Point mutations in a minibinder directed at a SiaC family protein

The target was a SiaC family regulatory phosphoprotein domain-containing protein from Eubacteriales, possibly represented by a single domain. The site examined comprised several β-strands and their adjoining loops.

Target sequence: MDIQFRYEKSERYSDDRIEVYANKANIGTLSTMAVAPDQLCWSPDTMTYNVKFQFRNEETFMAVVEELKRYKNEHGYKYLTIWTYNEGYASKLDRDMLERAGFKNLPDEHPACMFLE

Starting binder, a helical design of 71 residues: SIVDRIIAALKRVKDLKEAGDKARSRAAFDAAAKLMEKNNFPPQFVANVPYLGVSLENIREKLEEIKERQQ

The two are predicted to dock like this:
């Protein structure tokens, strides 16, 4: 299954809106925010990760994570942070998947905050 | 306004972390996250307030954009 991304520029808002496709069919959207000049942030919750139920799985989630890592590096962000606190939408997402993708908890930070440099 | 209430909650998290009060900072963090979720604001801002120099003014700007979009 090919997961593809299409970026939409907002002329009014500063966040990035990204359309997600599976085999060329639109399956939903996600949004990221630059919360500091060098830090990109995402939370897989219904406000910022909204894909069709049949695609709420590990394959789609990891494709999103890898695309956000690519986007972070392409645009020169030093840090990418992903929240796992909101269990209602990403409750099946766990630290193991993000750790395999290179994310870590930082000492003395909230355990739901996964960090990639 | 709701943005003002969120900013006050985030400032409390930041102040408690800077004071070294980890237990109260963690509780304030959870309360701010719940306030944001209850009002349909993405909670990732809570994580960034005590970390890497994110300014409350920058966060306020983003929250006002989100609020405007919801209206």
């Amino acid at each position: 299954m090919d997961i593809q991304f299409r970026y939409e520029k907002s002329e009014r808002y500063s966040d990035d809106r990204i359309e997600v496709y599976a085999n060329k069919a639109n399956i939903g959207t996600l949004s990221t925010m630059a919360v500091a000049p060098d830090q990109l942030c995402w939370s897989p919750d219904t406000m910022t990760y909204n894909v069709k139920f049949q695609f709420r799985n590990e394959e789609t989630f990891m494709a999103v994570v890898e695309e956000l890592k690519r986007y972070k590096n392409e645009h020169g962000y030093k840090y990418l942070t992903i929240w796992t606190y909101n269990e209602g939408y990403a409750s099946k997402l766990d630290r193991d998947m993000l750790e395999r993708a290179g994310f870590k908890n930082l000492p003395d930070e909230h355990p739901a905050c996964m960090f990639l440099e | 306004s709701i943005v003002d209430r969120i900013i006050a909650a985030l400032k409390r998290v930041k102040d408690l972390k800077e004071a070294g009060d980890k237990a109260r900072s963690r509780a304030a963090f959870d309360a701010a996250a719940k306030l944001m979720e209850k009002n349909n604001f993405p909670p990732q801002f809570v994580a960034n307030v005590p970390y890497l120099g994110v300014s409350l003014e920058n966060i306020r700007e983003k929250l006002e954009e989100i609020k405007e979009r919801q209206q």

All structures and binding outcomes below were computed, and none came from an assay. Each mutant was built on and compared with the baseline, the best design up to that point. Mutations always refer to the binder. The starting design, which could not be docked with confidence, served as the first baseline.

1. N48T replaced an asparagine in helix 3 whose contacts were unknown, since the baseline had no reliable pose. Basically, the mutation moved predicted binding nowhere, and it was not kept. The new threonine rested against target V35, but this contact apparently offered little advantage.

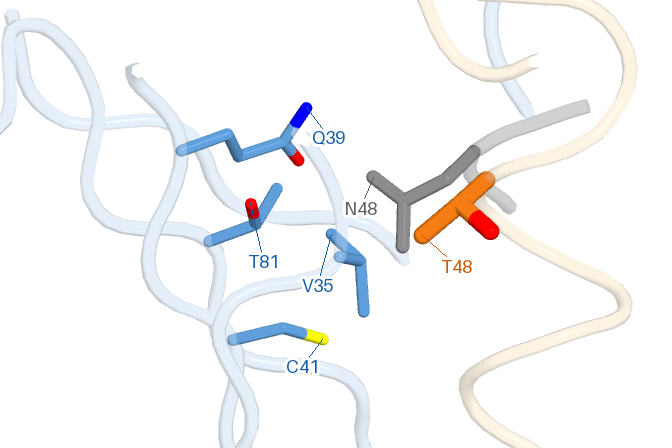
Close-up of N48T with target V35, Q39, C41 and T81, showing the old side chain in gray, the new one in orange and target residues in blue. Each close-up shows one of several predicted models, with close polar atoms joined by dashes; the description keeps to bonds found in a majority of the models.

2. Q44R changed a helix 3 glutamine that likewise had no assignable partners. The mutation seemed highly favorable to predicted binding, and the mutant became the baseline. The arginine lay against target C41, W42 and S43 in a credible pose. No salt bridge appeared, so its long chain and flat guanidinium group probably helped by covering this surface.

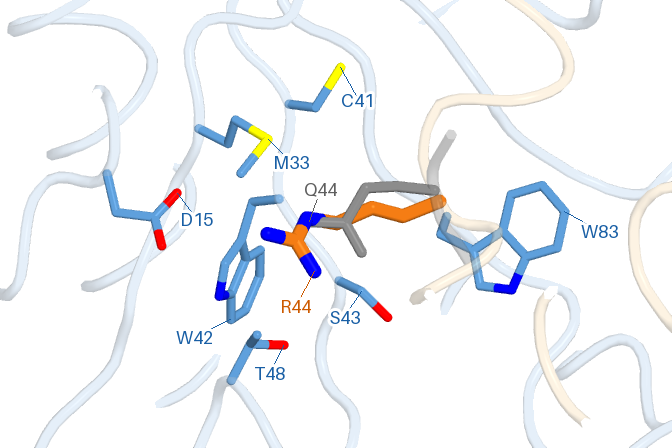
Q44R with target C41, W42, S43 and W83.

3. V46T altered a helix 3 valine that touched target W83. Carrying it, the binder was predicted to bind far worse than the baseline, and the valine stayed. The mutant had no dependable pose. Threonine resembles valine in shape but has a hydroxyl in place of a methyl, which may have been costly beside the tryptophan or within the binder's own fold.

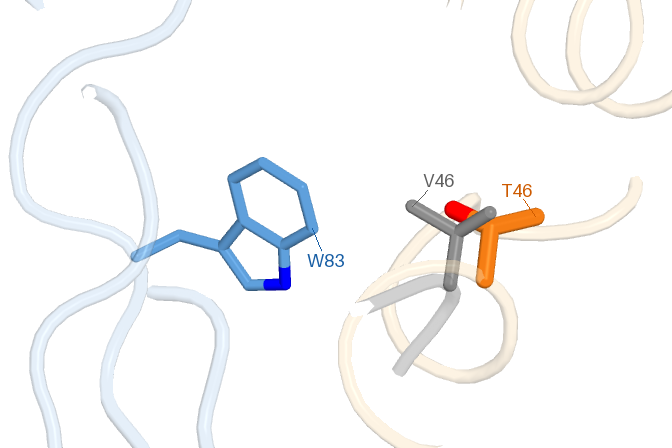
V46T with target W83.

4. F29S removed a helix 2 ring that contacted target W83, H110 and A112. The variant was expected to bind much less avidly than the baseline and was discarded. Its placement on the target became uncertain, presumably because a small polar serine could not fill the space among those residues.

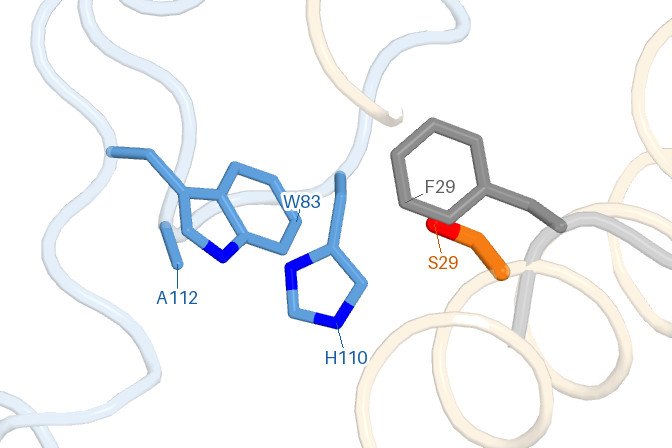
F29S with target W83, H110 and A112.

5. R69D reversed the charge of a helix 4 arginine that leaned on target Y13 and formed a salt bridge with target D15. Predicted affinity fell far below that of the baseline, so R69 remained. No reliable pose was found. Aspartate probably offered too little surface to the tyrosine while repelling the former salt-bridge partner.

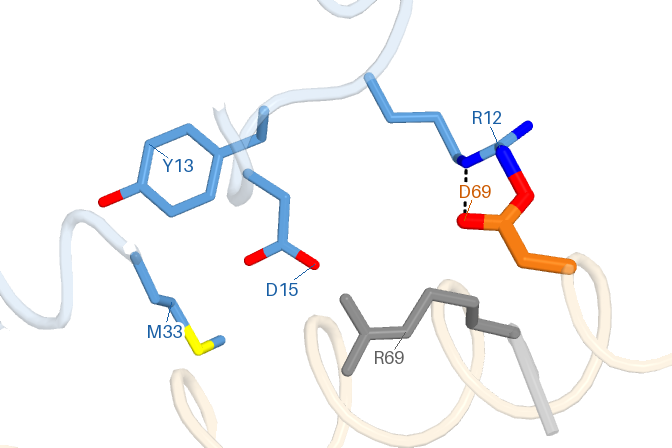
R69D with target R12, Y13, D15 and M33.

6. L52I exchanged a leucine in the loop after helix 3, whose side chain met target Y79 and whose backbone hydrogen-bonded to target Q39. The mutation left a much weaker predicted binder and was dropped. The complex could no longer be modelled confidently. As the two residues are isomers, shape was the likely cause: isoleucine branches next to the backbone and may have strained the loop.

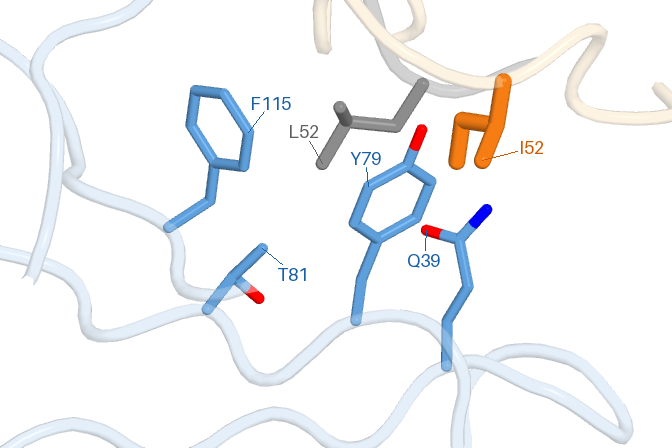
L52I, superposed on the baseline pose, with target Q39, Y79, T81 and F115.

7. L52F replaced the same leucine, beside target Y79 and Q39, with an aromatic residue. Basically, this pushed computed binding upward, and the mutant became the baseline, with R44 retained. The phenylalanine preserved both interactions and also reached target T81, L106 and F115. Elsewhere, binder K62 gained contact with target S14, while binder V54 parted from target Q39. The ring probably filled a largely hydrophobic patch more completely, without isoleucine's early branch.

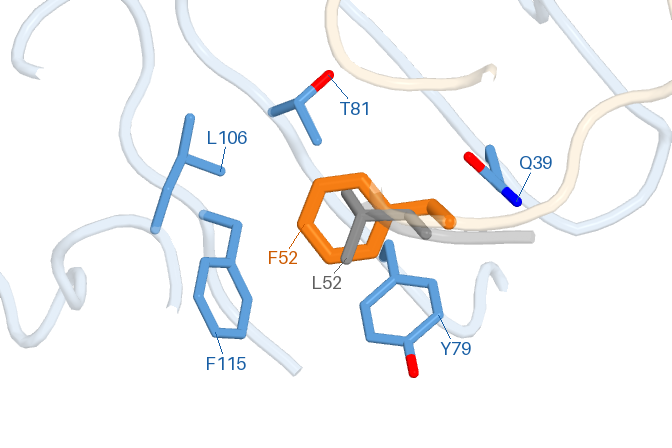
L52F with target Q39, Y79, T81, L106 and F115.

8. F45Y added a hydroxyl to a helix 3 ring lying on target M33 and V35. It appeared unfavorable to predicted binding and was not adopted. The tyrosine kept both contacts, but the hydrogen bond from binder D30 to target Y85 disappeared. The hydroxyl found no target partner and may have been awkward to bury on this nonpolar surface.

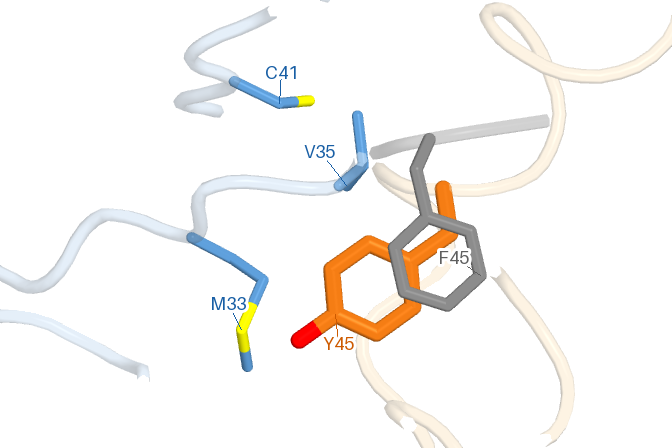
F45Y with target M33, V35 and C41.

9. Y51Q substituted a helix 3 tyrosine that lay along target L106, P107 and D108 and hydrogen-bonded to the last of these. With glutamine there, the modelled binder bound far worse than the baseline, which was retained. No trustworthy pose emerged. Glutamine can form hydrogen bonds, but it probably could not replace the ring's broad face against the loop.

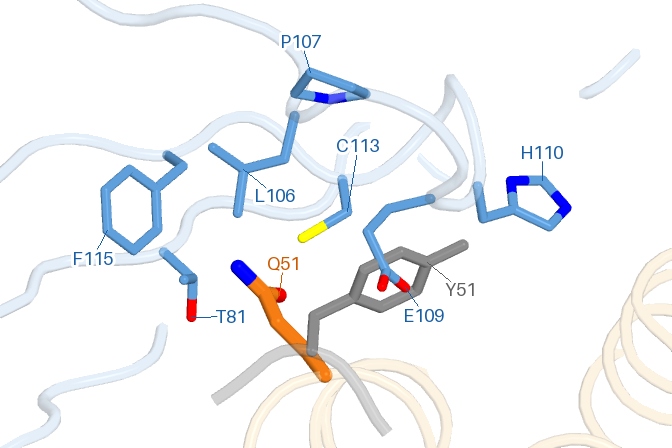
Y51Q with target L106, P107, E109 and H110.

10. P50A replaced a helix 3 proline that had no persistent contact with the target. The variant was predicted to bind more avidly than the baseline, and A50 was carried forward with R44 and F52. The alanine also made no lasting contact. Binder K17 gained a salt bridge to target D108, while binder V46 and K62 stopped packing against target W83 and S14, respectively. The benefit was presumably indirect, perhaps arising from a more relaxed helix backbone.

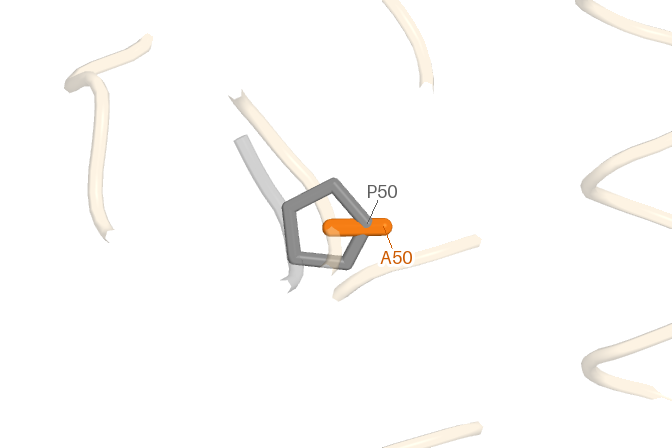
P50A, with no target residue near enough to be drawn.

11. Y51H put a smaller ring in place of the tyrosine that covered target L106, P107 and D108 and hydrogen-bonded to D108. Computed affinity stood below that of the baseline, and the tyrosine was kept. Histidine still touched all three residues, and binder A47 now met target L106, but the hydrogen bond was gone. The binder's K17 salt bridge to target D108 and D30 hydrogen bond to target Y85 were also lost. A ring seemed sufficient to hold the pose, although histidine was probably too short to bond as tyrosine had.

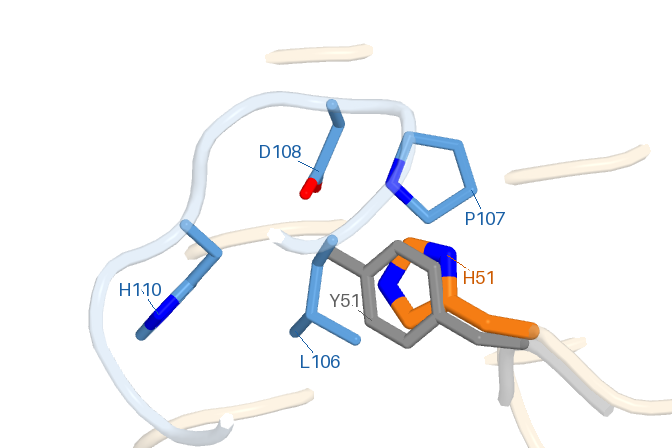
Y51H with target L106, P107, D108 and H110.

12. R44E reversed the charge of the helix 3 arginine, which by then contacted target C41, W42, S43 and W83. This left a weaker predicted binder, so the baseline was unchanged. Glutamate retained only the W83 contact. Together with the original glutamine, this suggested that the position needed arginine's reach, although a role for charge could not be excluded.

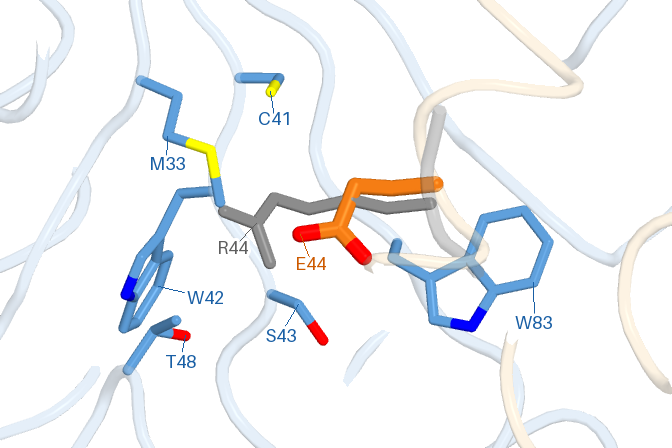
R44E with target C41, W42, S43 and W83.

13. R69F placed a ring where the helix 4 arginine touched target Y13 and paired with target D15. Basically, it drove predicted binding sharply downward and was rejected. The phenylalanine made no stable target contact, and neighboring binder E65 lost its hydrogen bonds to target S14 and moved away from target D15. As with aspartate, losing the long, positive side chain probably loosened this end of helix 4.

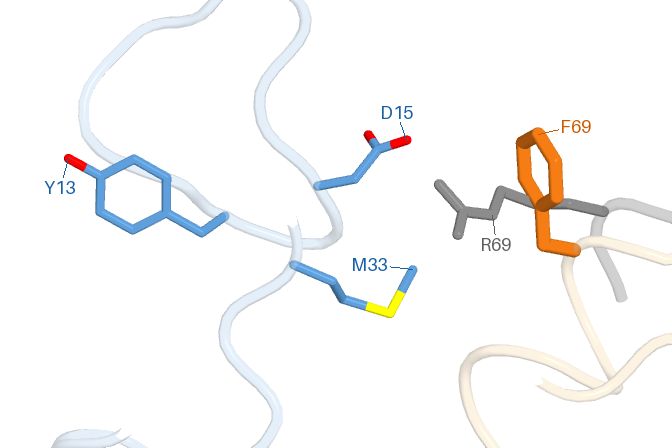
R69F with target Y13, D15 and M33.

14. E65K changed a helix 4 glutamate that touched target Y13 and hydrogen-bonded to the side chain and backbone of target S14, while lying near the like-charged target D15. The mutation seemed strongly unfavorable to computed binding and was not retained. The lysine found no steady partner and the pose shifted, separating binder P43, K62 and R69 from target W83, V35 and Y13, respectively. The hydrogen bonds that glutamate could accept probably outweighed any repulsion from the aspartate.

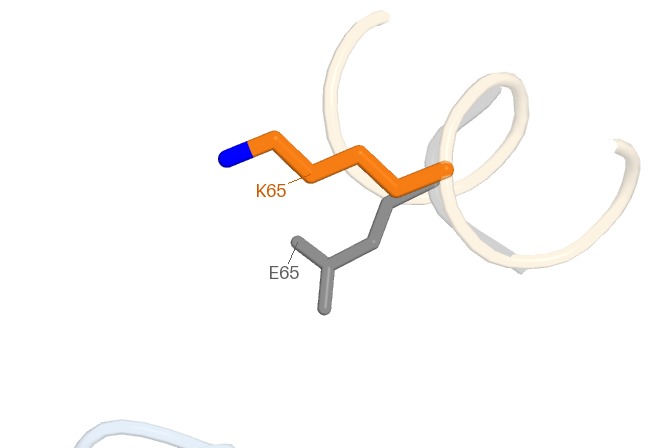
E65K, with the baseline binder superposed on the mutant's pose and no target residue near enough to be drawn.

15. A33M enlarged a helix 2 alanine that sat against target W83. Carrying methionine, the binder was expected to bind far worse than the baseline, and the alanine remained. The W83 contact persisted, but binder D30 lost its hydrogen bond to target Y85, and binder E37 came close to the like-charged target E87. The extra bulk may have displaced helix 2.

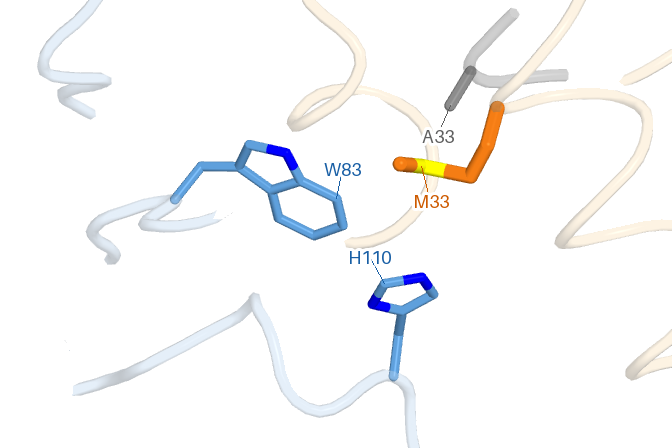
Binder A33M with target W83 and H110.

16. Y51I introduced a branched aliphatic residue in place of the helix 3 tyrosine that packed along target L106, P107 and D108 and hydrogen-bonded to D108. The variant was predicted to bind much less avidly than the baseline and was set aside. Isoleucine instead touched target E109 and C113, and binder K17 switched from target D108 to E109. Binder P42 and F52 gained contacts with target M47 and C113, respectively, while binder F29 and D30 lost theirs with target A112 and Y85. Hydrophobicity without a flat ring apparently could not preserve the original fit.

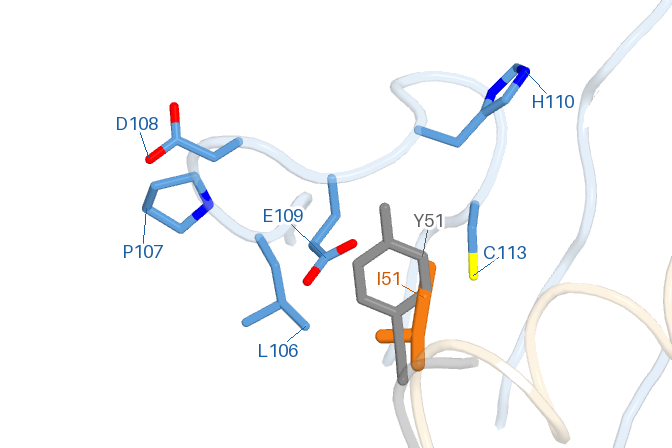
Y51I with target L106, P107, D108, E109, H110 and C113.

The best design overall combined Q44R, P50A and L52F. It had a confidently modelled interface and was predicted to bind far better than the starting design.

Final binder: SIVDRIIAALKRVKDLKEAGDKARSRAAFDAAAKLMEKNNFPPRFVANVAYFGVSLENIREKLEEIKERQQ

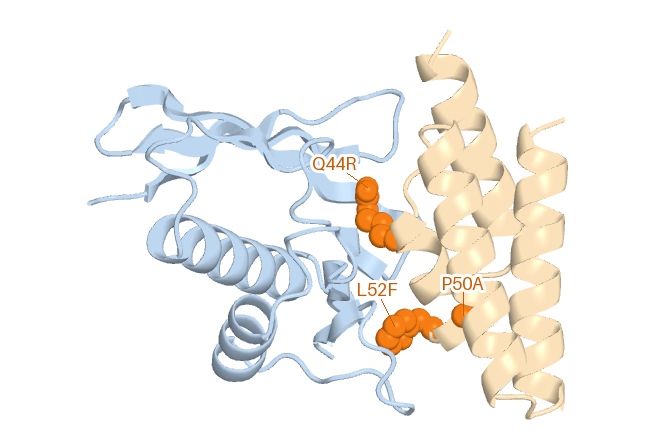
The final complex, with the target in pale blue, the binder in pale orange and side chains that differ from the start as orange spheres.

The predictions favored an aromatic-rich center on the binder. Phenylalanine was preferred at position 29 against target W83, H110 and A112, at 45 over target M33 and V35, and at 52 among target Y79, T81, L106 and F115. Position 51 favored tyrosine, which supplied both a ring for the target's L106–D108 loop and a hydrogen bond to D108. Arginine at 44 covered target C41, W42, S43 and W83, while alanine suited both 33, beside target W83, and the noncontacting position 50.

Polar interactions completed the modelled interface. Binder E65 bonded to target S14, and binder R69 paired with target D15. Binder K17, D30 and N48 engaged target D108, Y85 and Q39/T81, respectively, although K17 and D30 were never mutated and threonine at 48 was neutral in the starting design. The predictions argued against added hydroxyls at binder positions 45 and 46, bulk at 33, β-branching at 51 or 52, loss of the rings at 29 or 51, and charge reversal at 44, 65 or 69.